Engineer: The target is a GIY-YIG nuclease family protein from Bacillota.

Target sequence: MEFFYYVYLFRIKATGKVIYVGSTRTVGERINEHRRSMREDDRAQPIHKYLHANHLELIKDVEIDIVDYAKSKQKGLELESYYYHKYEITAINVWDANKRDGNNSPRQRRLVSKDGKDFYNSQRDAAVKLGITRSAVAQMVKRGELIPQLIPDKYQNIETGERFASGYQVQHLYNLDSKTINKLNKNGEIIVNGMTIRKV

Starting minibinder: MSAEIFARLFKDVRNELKPSAERGEDEQKAAKDLADVIQGYSDDPEEAKQLAAKIIIKLYAEEDEFSDAEKKLLKLFDKNFEKLLQ

A model of the two together, with the target as the first chain:
């Protein structure tokens, strides 16, 4: 049986600012956990404390959007990190996401050096290849000297430079049917509204 | 899907929720009825599952307006919609 991990965002309705990303197999239960955590201090996490401090109520003031999905937990966590970096969510969300799922760890992601020239399959791999401790690698990641590689971009709009990690992003942004996405995957590119979307 | 079409879809699911919950004797059939409404709007299983996830979020936001039977059906649908939308 095929189960999806849905990637969702909290977006402030008044400003459009994305302040949180998460992933879940059980959409309703996860949303109810967030609503309960807004009401109960012993359950509150940084995102809920942030919302309280800013006088924002979940649902009323903050829209919850499903923006992607994955067919495995690992891919769901990778997409979560992709959207986290895309929307430049800094302290609130990644901390919670890394702790909430138990198996989500930056240590398991590929790492890229700041100049883009060096790649490591994990923090452990980086530690071995650099001849330093895993703790030292973690500090390099914290300082931005090694950057966790999200799910690689798969497509790019050549004219705007915008990049996409999944065919569903392209499909929904440009309102395309599945046949057109299949053509993109088969032929390597398509033309949409006079713009070229190409496989990277 | 446009906001207008999604609003129509959500209204259709909302209108099906009460009668499906009140039938009461076959929980899987009731949940399938909700899935069928969504499948009337999309023949792509992956799109239909995403639409269902969005609908579930909106339904939970209105949960205070639902009867116990409706809440029970919503919970069952939330747990099973992926299987039902194959």
């Amino acid at each position: 049986m095929e189960f999806f991990y849905y990637v969702y965002l909290f977006r402030i309705k008044a400003t459009g600012k994305v302040i949180y990303v998460g992933s879940t197999r059980t959409v309703g239960e996860r949303i109810n956990e967030h609503r309960r955590s807004m009401r109960e201090d012993d359950r509150a996490q940084p995102i809920h404390k942030y919302l309280h401090a800013n006088h924002l109520e979940l649902i009323k003031d903050v829209e919850i959007d499903i923006v992607d999905y994955a067919k495995s937990k690992q891919k769901g966590l990778e997409l979560e990190s992709y959207y986290y970096h895309k929307y430049e969510i800094t302290a609130i969300n990644v901390w919670d996401a890394n702790k909430r799922d138990g198996n989500n760890s930056p240590r398991q992601r590929r790492l890229v050096s700041k100049d883009g020239k060096d790649f490591y399959n994990s923090q452990r791999d980086a530690a071995v290849k650099l001849g330093i401790t895993r703790s030292a690698v973690a500090q390099m990641v914290k300082r931005g000297e090694l950057i966790p590689q999200l799910i690689p971009d798969k497509y790019q709009n050549i004219e705007t430079g915008e990049r996409f990690a999944s065919g569903y992003q392209v499909q929904h942004l440009y309102n395309l049917d599945s046949k057109t996405i299949n053509k993109l995957n088969k032929n390597g590119e398509i033309i949409v509204n006079g713009m070229t979307i190409r496989k990277v | 899907m446009s906001a207008e079409i999604f609003a129509r879809l959500f209204k259709d699911v909302r209108n099906e929720l009460k009668p499906s919950a009140e039938r009461g004797e076959d929980e899987q059939k009731a949940a399938k009825d909700l899935a069928d409404v969504i499948q009337g709007y999309s023949d792509d299983p992956e799109e239909a599952k995403q639409l269902a996830a969005k609908i579930i979020i909106k339904l939970y936001a209105e949960e205070d307006e639902f009867s116990d039977a409706e809440k029970k059906l919503l919970k069952l649908f939330d747990k099973n919609f992926e299987k039902l939308l194959q």

Analyst: Every structure and binding outcome here comes from computation, with no measurement behind it.

Engineer: What do K49F and A61N do together, in the binder's third helix?

Analyst: They are predicted to weaken binding greatly, so the starting design remains the reference. There, K49 lies against target F4 and A61 against target I59. The mutant has no reliable placement on the target. A larger, polar asparagine may suit I59 poorly, but either mutation could be responsible.

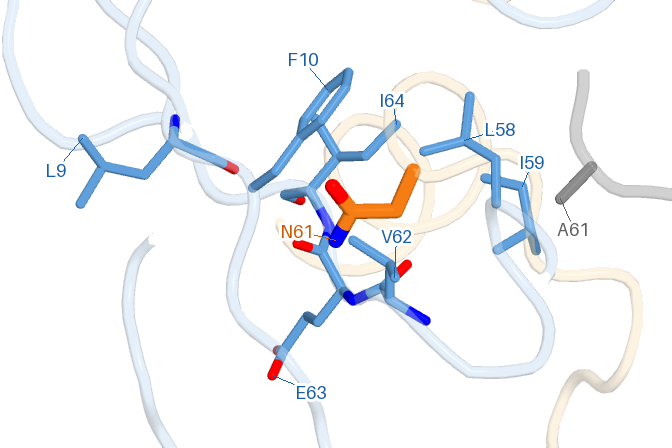
A61N near target I59 and I64, with the mutant laid onto the earlier pose, the old side chain gray, the new one orange and target residues blue. Only one of the repeated predictions is pictured each time, with dashes for its possible hydrogen bonds; some don't hold up in repeat predictions, and the text doesn't count them.

Engineer: How about E46V in helix 3, with K79N and F81H in helix 4?

Analyst: The predicted effect is strongly negative, and we keep the reference. Binder E46 hydrogen-bonds to target Y69 and forms a salt bridge with target K71, neither of which a valine side chain can do. Binder F81 rests on target Y6, while K79 has no lasting contact. The mutant's position is uncertain, so lost polar bonds and a less hydrophobic partner for Y6 are only possible causes.

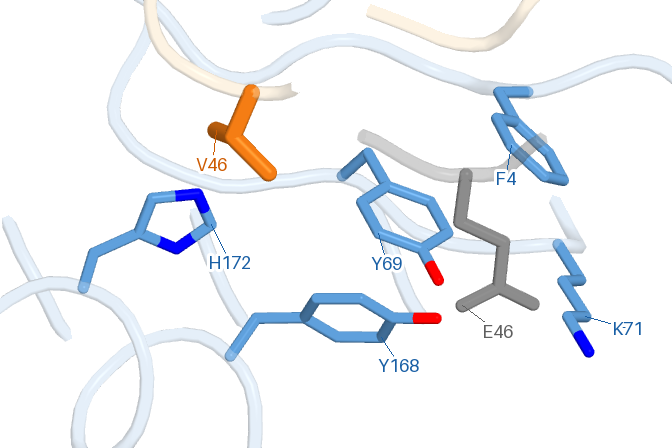
E46V, laid onto the earlier pose, with target F4, Y69 and K71.

Engineer: And Q50L alone, in helix 3?

Analyst: It is predicted to strengthen binding greatly, and this mutant becomes the reference. Glutamine and leucine both lean on target Y69, so the gain seems to lie in the quality of that contact. Leucine probably offers the aromatic ring a better nonpolar surface, without the cost of pulling an amide out of water.

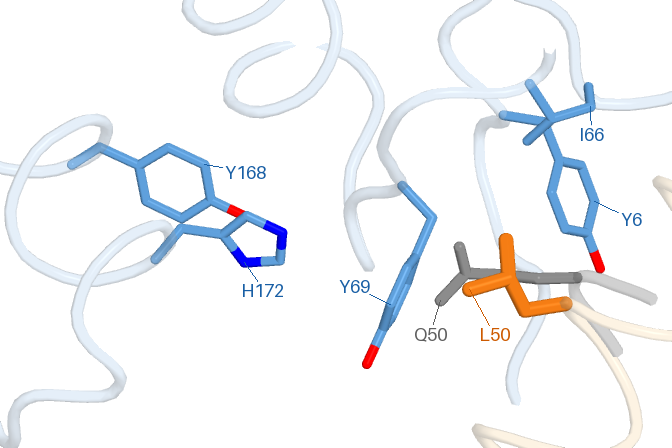
Q50L with target Y6, I66 and Y69.

Engineer: With L50 in place, what about A53L and Y60E?

Analyst: That pair is expected to hurt badly and is dropped. In the reference, binder A53 sits against target Y6, while Y60 covers target G28 and has a backbone hydrogen bond to target R35. The mutant cannot be placed with confidence. Leucine might crowd the first site, and glutamate removes a broad ring from the second, but their effects cannot be separated.

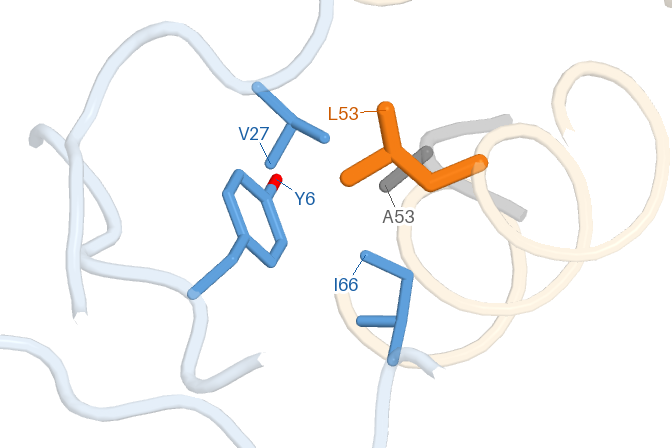
A53L with target Y6, V27 and I66.

Engineer: What if I57L changes only the branching of a helix 3 side chain?

Analyst: It is predicted to be tolerated, with no clear gain, so I57 stays. Isoleucine touches target V27, I31, I64 and I66. Leucine trades V27 for target D65, and binder I56 takes up V27. Binder E63 also loses its salt bridge to target R35. This hydrophobic patch appears to accept either shape.

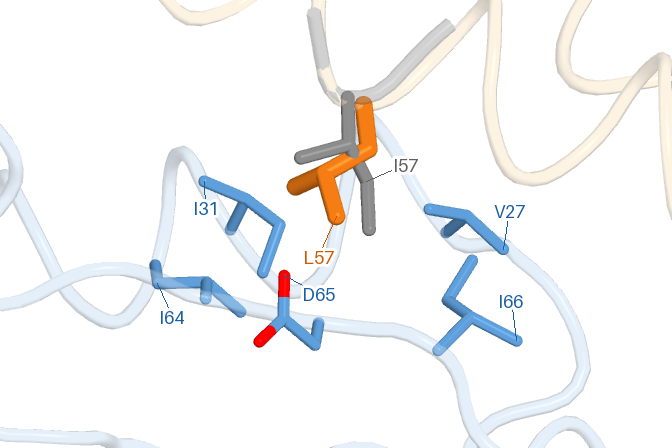
I57L with target V27, I31, I64, D65 and I66.

Engineer: What happens with K49D, A61I and D78N?

Analyst: They are predicted to destabilize the complex severely, leaving the reference unchanged. No dependable binding arrangement emerges. Binder D78, in helix 4, normally hydrogen-bonds to the backbone of target G28 and E29, near the start of a helix, where a negative charge is generally welcome. Asparagine gives up that charge. However, shortening K49 beside target F4 or enlarging A61 beside target I59 could matter just as much.

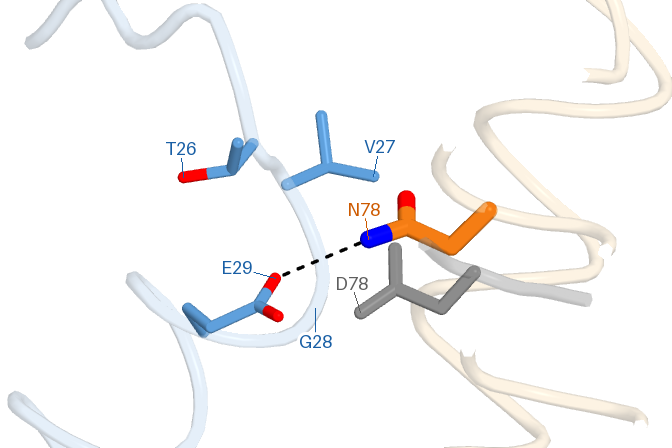
D78N with target T26, V27, G28 and E29.

Engineer: What about E63D in helix 3 and E82L in helix 4?

Analyst: Together they are predicted to be very damaging, so neither is kept. Binder D63 preserves the salt bridge to target R35. Binder E82 touches target F3 and hydrogen-bonds to target Y6 and the F4 backbone, whereas leucine merely rests against F4 and Y6. Binder L50 also loses target Y69. The missing hydrogen bonds are a plausible cause, though E82L is not isolated.

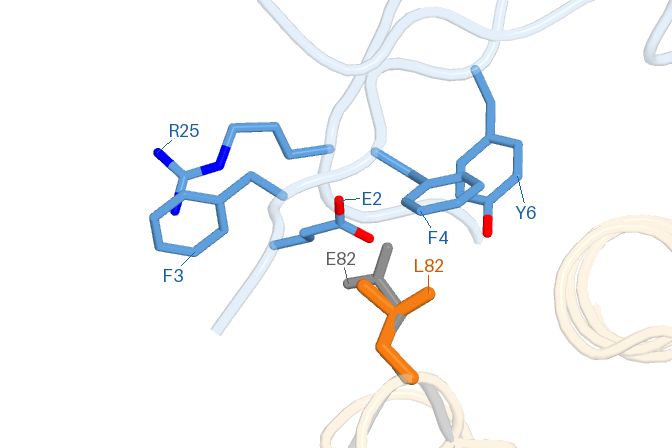
E82L with target F3, F4 and Y6.

Engineer: How does the binder take two arginines, I57R and Y60R?

Analyst: The predicted effect is sharply negative, and the reference stands. The mutant finds no convincing fit. Binder I57 normally nestles among target V27, I31, I64 and I66, an unlikely home for a charge. Arginine at 60 would also replace the ring over target G28 and lie near positively charged target R35. Either could contribute.

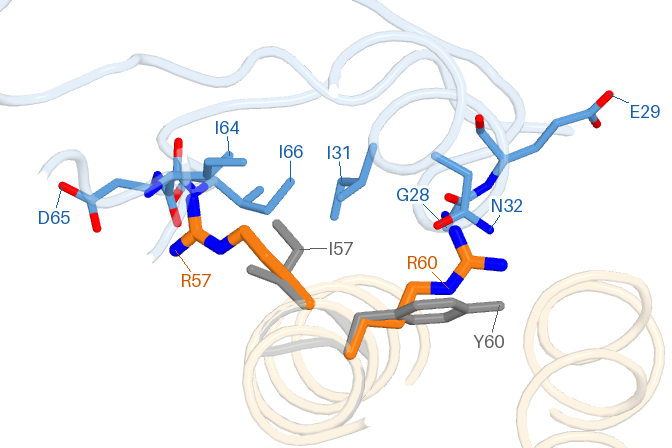
I57R and Y60R, laid onto the earlier pose, with target G28, I31, N32, I64 and I66.

Engineer: And K49R, I56E and K83R?

Analyst: The predicted effect is about neutral, so they are not adopted. Binder R49 still meets target F4 and adds a hydrogen bond to the target E2 backbone. Binder E56 leans on target V27, which isoleucine only grazes, and R83 keeps lysine's contact with target M1. Extra contacts evidently need not improve a prediction.

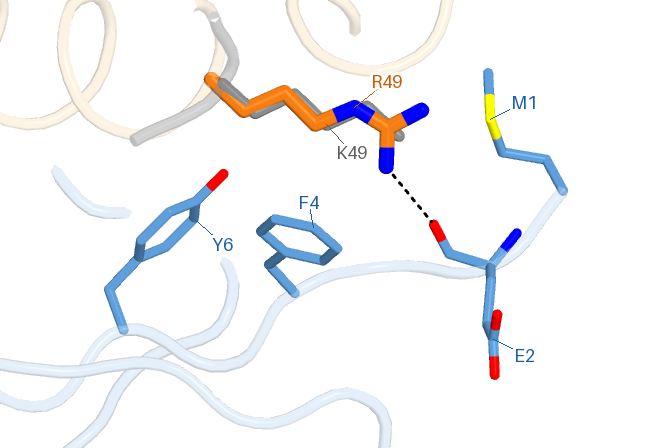
K49R with target M1, E2, F4 and Y6.

Engineer: What comes of E46F, I56V and D78Y?

Analyst: They are expected to hurt, and we stay with the reference. Binder F46 lies against target F4 and Y69 but gives up the Y69 hydrogen bond and the salt bridge to target K71. Binder Y78 touches target G28 without aspartate's bonds to the backbone, and V56 remains marginal. The binder shifts, taking L50 away from Y69. The rings seem not to compensate for the lost polar bonds.

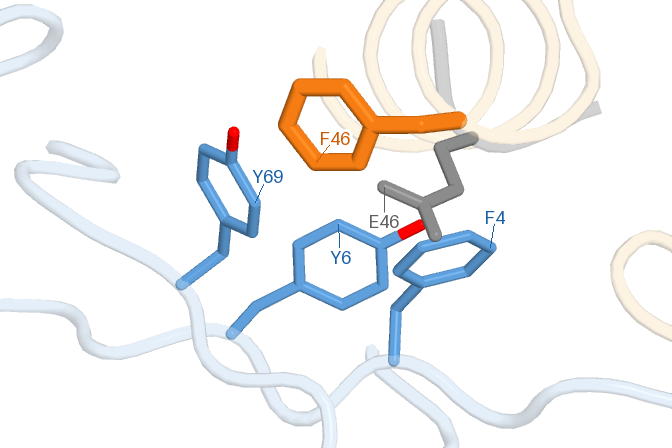
E46F with target F4, Y6 and Y69, the old binder laid onto the new pose.

Engineer: What about K49H with Q86H, at the binder's C-terminus?

Analyst: The pair is predicted to weaken binding and is set aside. Binder H49 still touches target F4, but H86 lacks glutamine's steady contact with target M1. Elsewhere, binder I56 replaces I57 against target V27, and D78 no longer rests on target G28. These modest changes do not point to a clear cause.

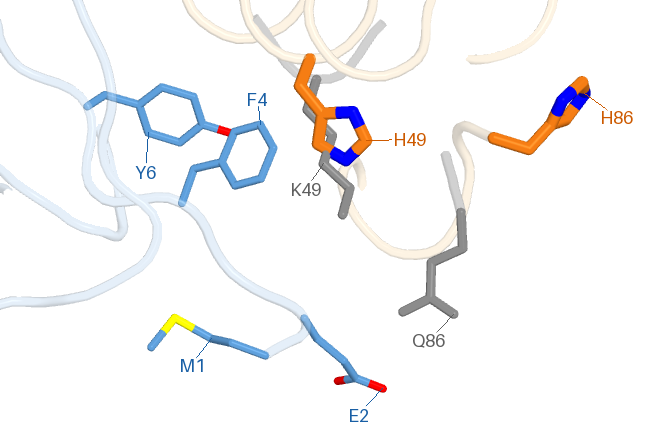
K49H and Q86H with target M1, E2, F4 and Y6.

Engineer: And A53I by itself?

Analyst: It is predicted to be highly damaging, so alanine stays. Binder A53 fits against target Y6, and with isoleucine the complex has no trustworthy arrangement. Here the effect belongs to one mutation. Together with the earlier mutant containing A53L, it suggests there is too little room for a bulky side chain, even a hydrophobic one.

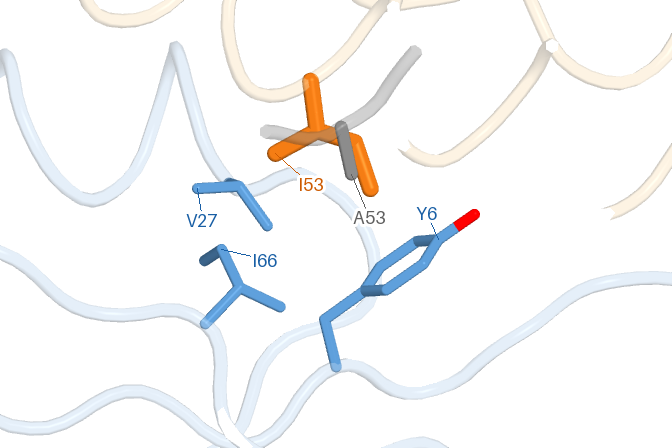
A53I with target Y6, V27 and I66.

Engineer: What do E46D and L50M do, a helical turn apart?

Analyst: They are predicted to stabilize the complex, and both enter the reference. Where leucine contacts target Y69, the longer, flexible methionine also reaches target Y6, I66 and D68. Binder D46 keeps the F4 contact and the Y69 hydrogen bond. It loses the salt bridge to target K71, but also escapes the nearby like charge of target E2. Broader packing and reduced repulsion may both contribute.

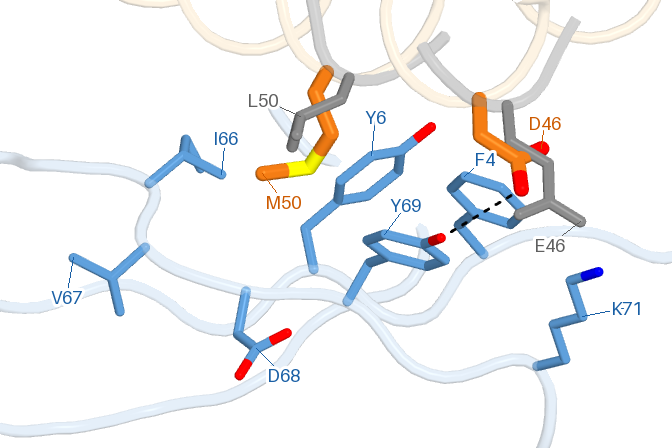
E46D and L50M with target F4, Y6, I66, D68, Y69 and K71.

Engineer: What about E62N in helix 3?

Analyst: It is expected to make little difference, and the reference keeps E62. Neither side chain makes lasting contact with the target, which probably explains why removing the charge matters so little.

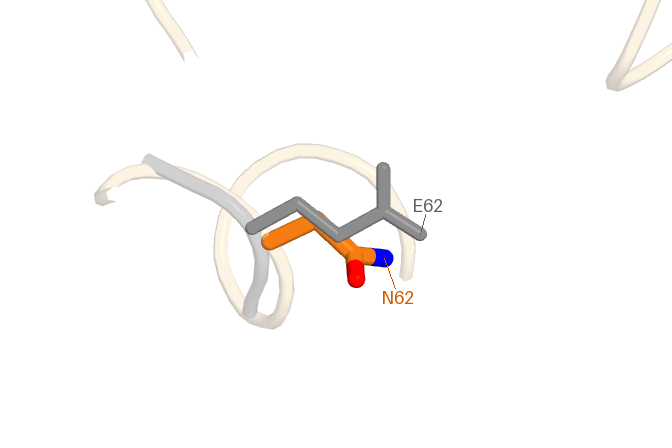
E62N, with no target residue close enough to be drawn.

Engineer: And M50Y with F81R?

Analyst: They are predicted to weaken binding substantially, so both are discarded. Binder M50 and F81 each contact target Y6, and the mutant cannot be positioned reliably. A rigid tyrosine may not fit where methionine bends, while arginine replaces a nonpolar ring with a charge. Neither can be blamed alone.

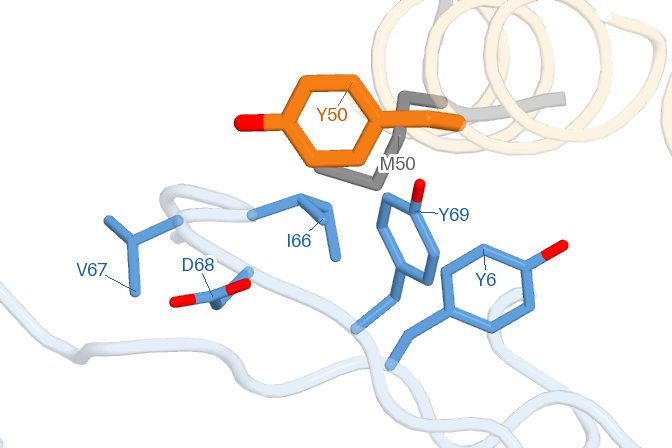
M50Y with target Y6, I66, V67, D68 and Y69.

Engineer: What does K54L do in helix 3?

Analyst: It is expected to hurt greatly, and K54 is retained. Lysine lies against target I66, which leucine only brushes. Lysine's long carbon chain may supply the necessary reach, and its charge might suit nearby target D65. The contact change alone hardly explains so large an effect.

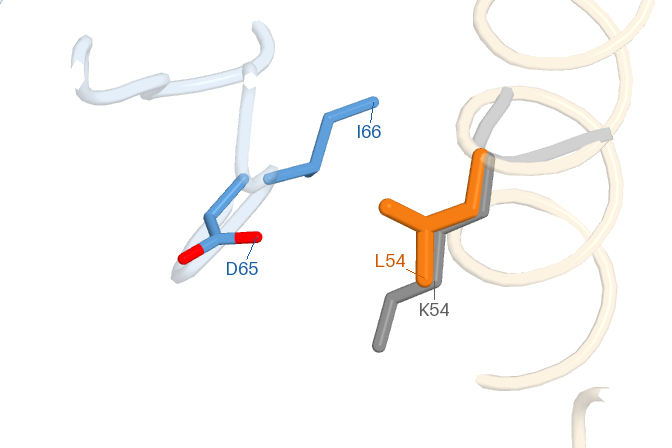
K54L with target D65 and I66.

Engineer: How do I57A, E63Y and E82Q fare?

Analyst: The combination is predicted to be advantageous and becomes the reference. Binder A57 keeps target I66 but gives up V27 and I64. Binder Y63 settles against target N32, which glutamate only skims. Binder Q82 loses the hydrogen bond to target Y6 but, unlike the earlier leucine, retains the one to the F4 backbone.

Elsewhere, binder K49 gains a backbone hydrogen bond to target Y6, M50 reaches target V67 and Y60 meets target I31, while D46 loses its bond to target Y69. A smaller residue at 57 may let the helix settle differently, but no single mutation can take the credit.

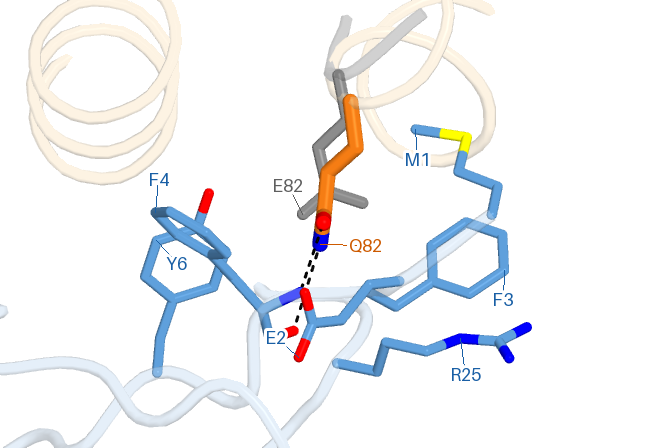
E82Q with target F3, F4 and Y6.

Engineer: Which design is best overall?

Analyst: That last mutant, which carries E46D, Q50M, I57A, E63Y and E82Q relative to the start. It is predicted to bind far more strongly, with a confidently modelled interface.

Final sequence: MSAEIFARLFKDVRNELKPSAERGEDEQKAAKDLADVIQGYSDDPDEAKMLAAKIIAKLYAEYDEFSDAEKKLLKLFDKNFQKLLQ

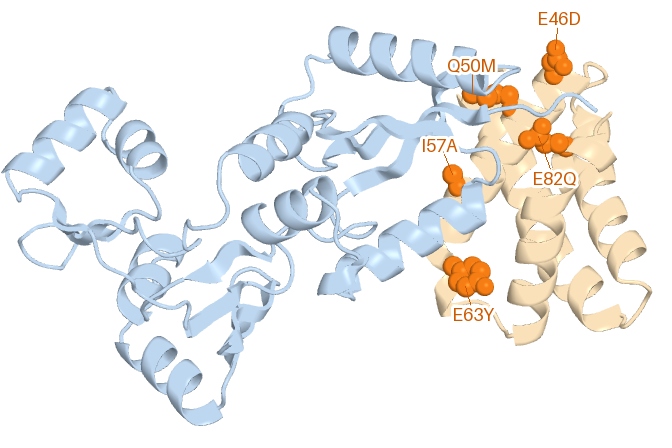
The final complex, with the target pale blue, the binder pale orange and side chains that differ from the start as orange spheres.

Engineer: What does this target want from a binder?

Analyst: The predictions favor helices 3 and 4 covering the target's strand residues Y6, I66 and Y69, the loop around F4 and the helix beginning at V27. The single mutations give the firmest guidance: a nonpolar leucine over glutamine at binder position 50, a small alanine at 53, and lysine over leucine at 54. Methionine at 50 does better still when paired with D46, and 57 accepts isoleucine, leucine or, in combination, alanine.

Combined mutations suggest, less firmly, an acid at 46 near target Y69 and K71, aspartate at 78 for the target backbone around G28, and glutamate or glutamine at 82 for the F4 backbone. They also favor lysine or arginine at 49, aromatic rings at 60, 63 and 81, and alanine at 61. The predictions argue against bulk at 53, charges facing the hydrophobic patches, and exchanging hydrogen bonds to the target backbone for packing alone.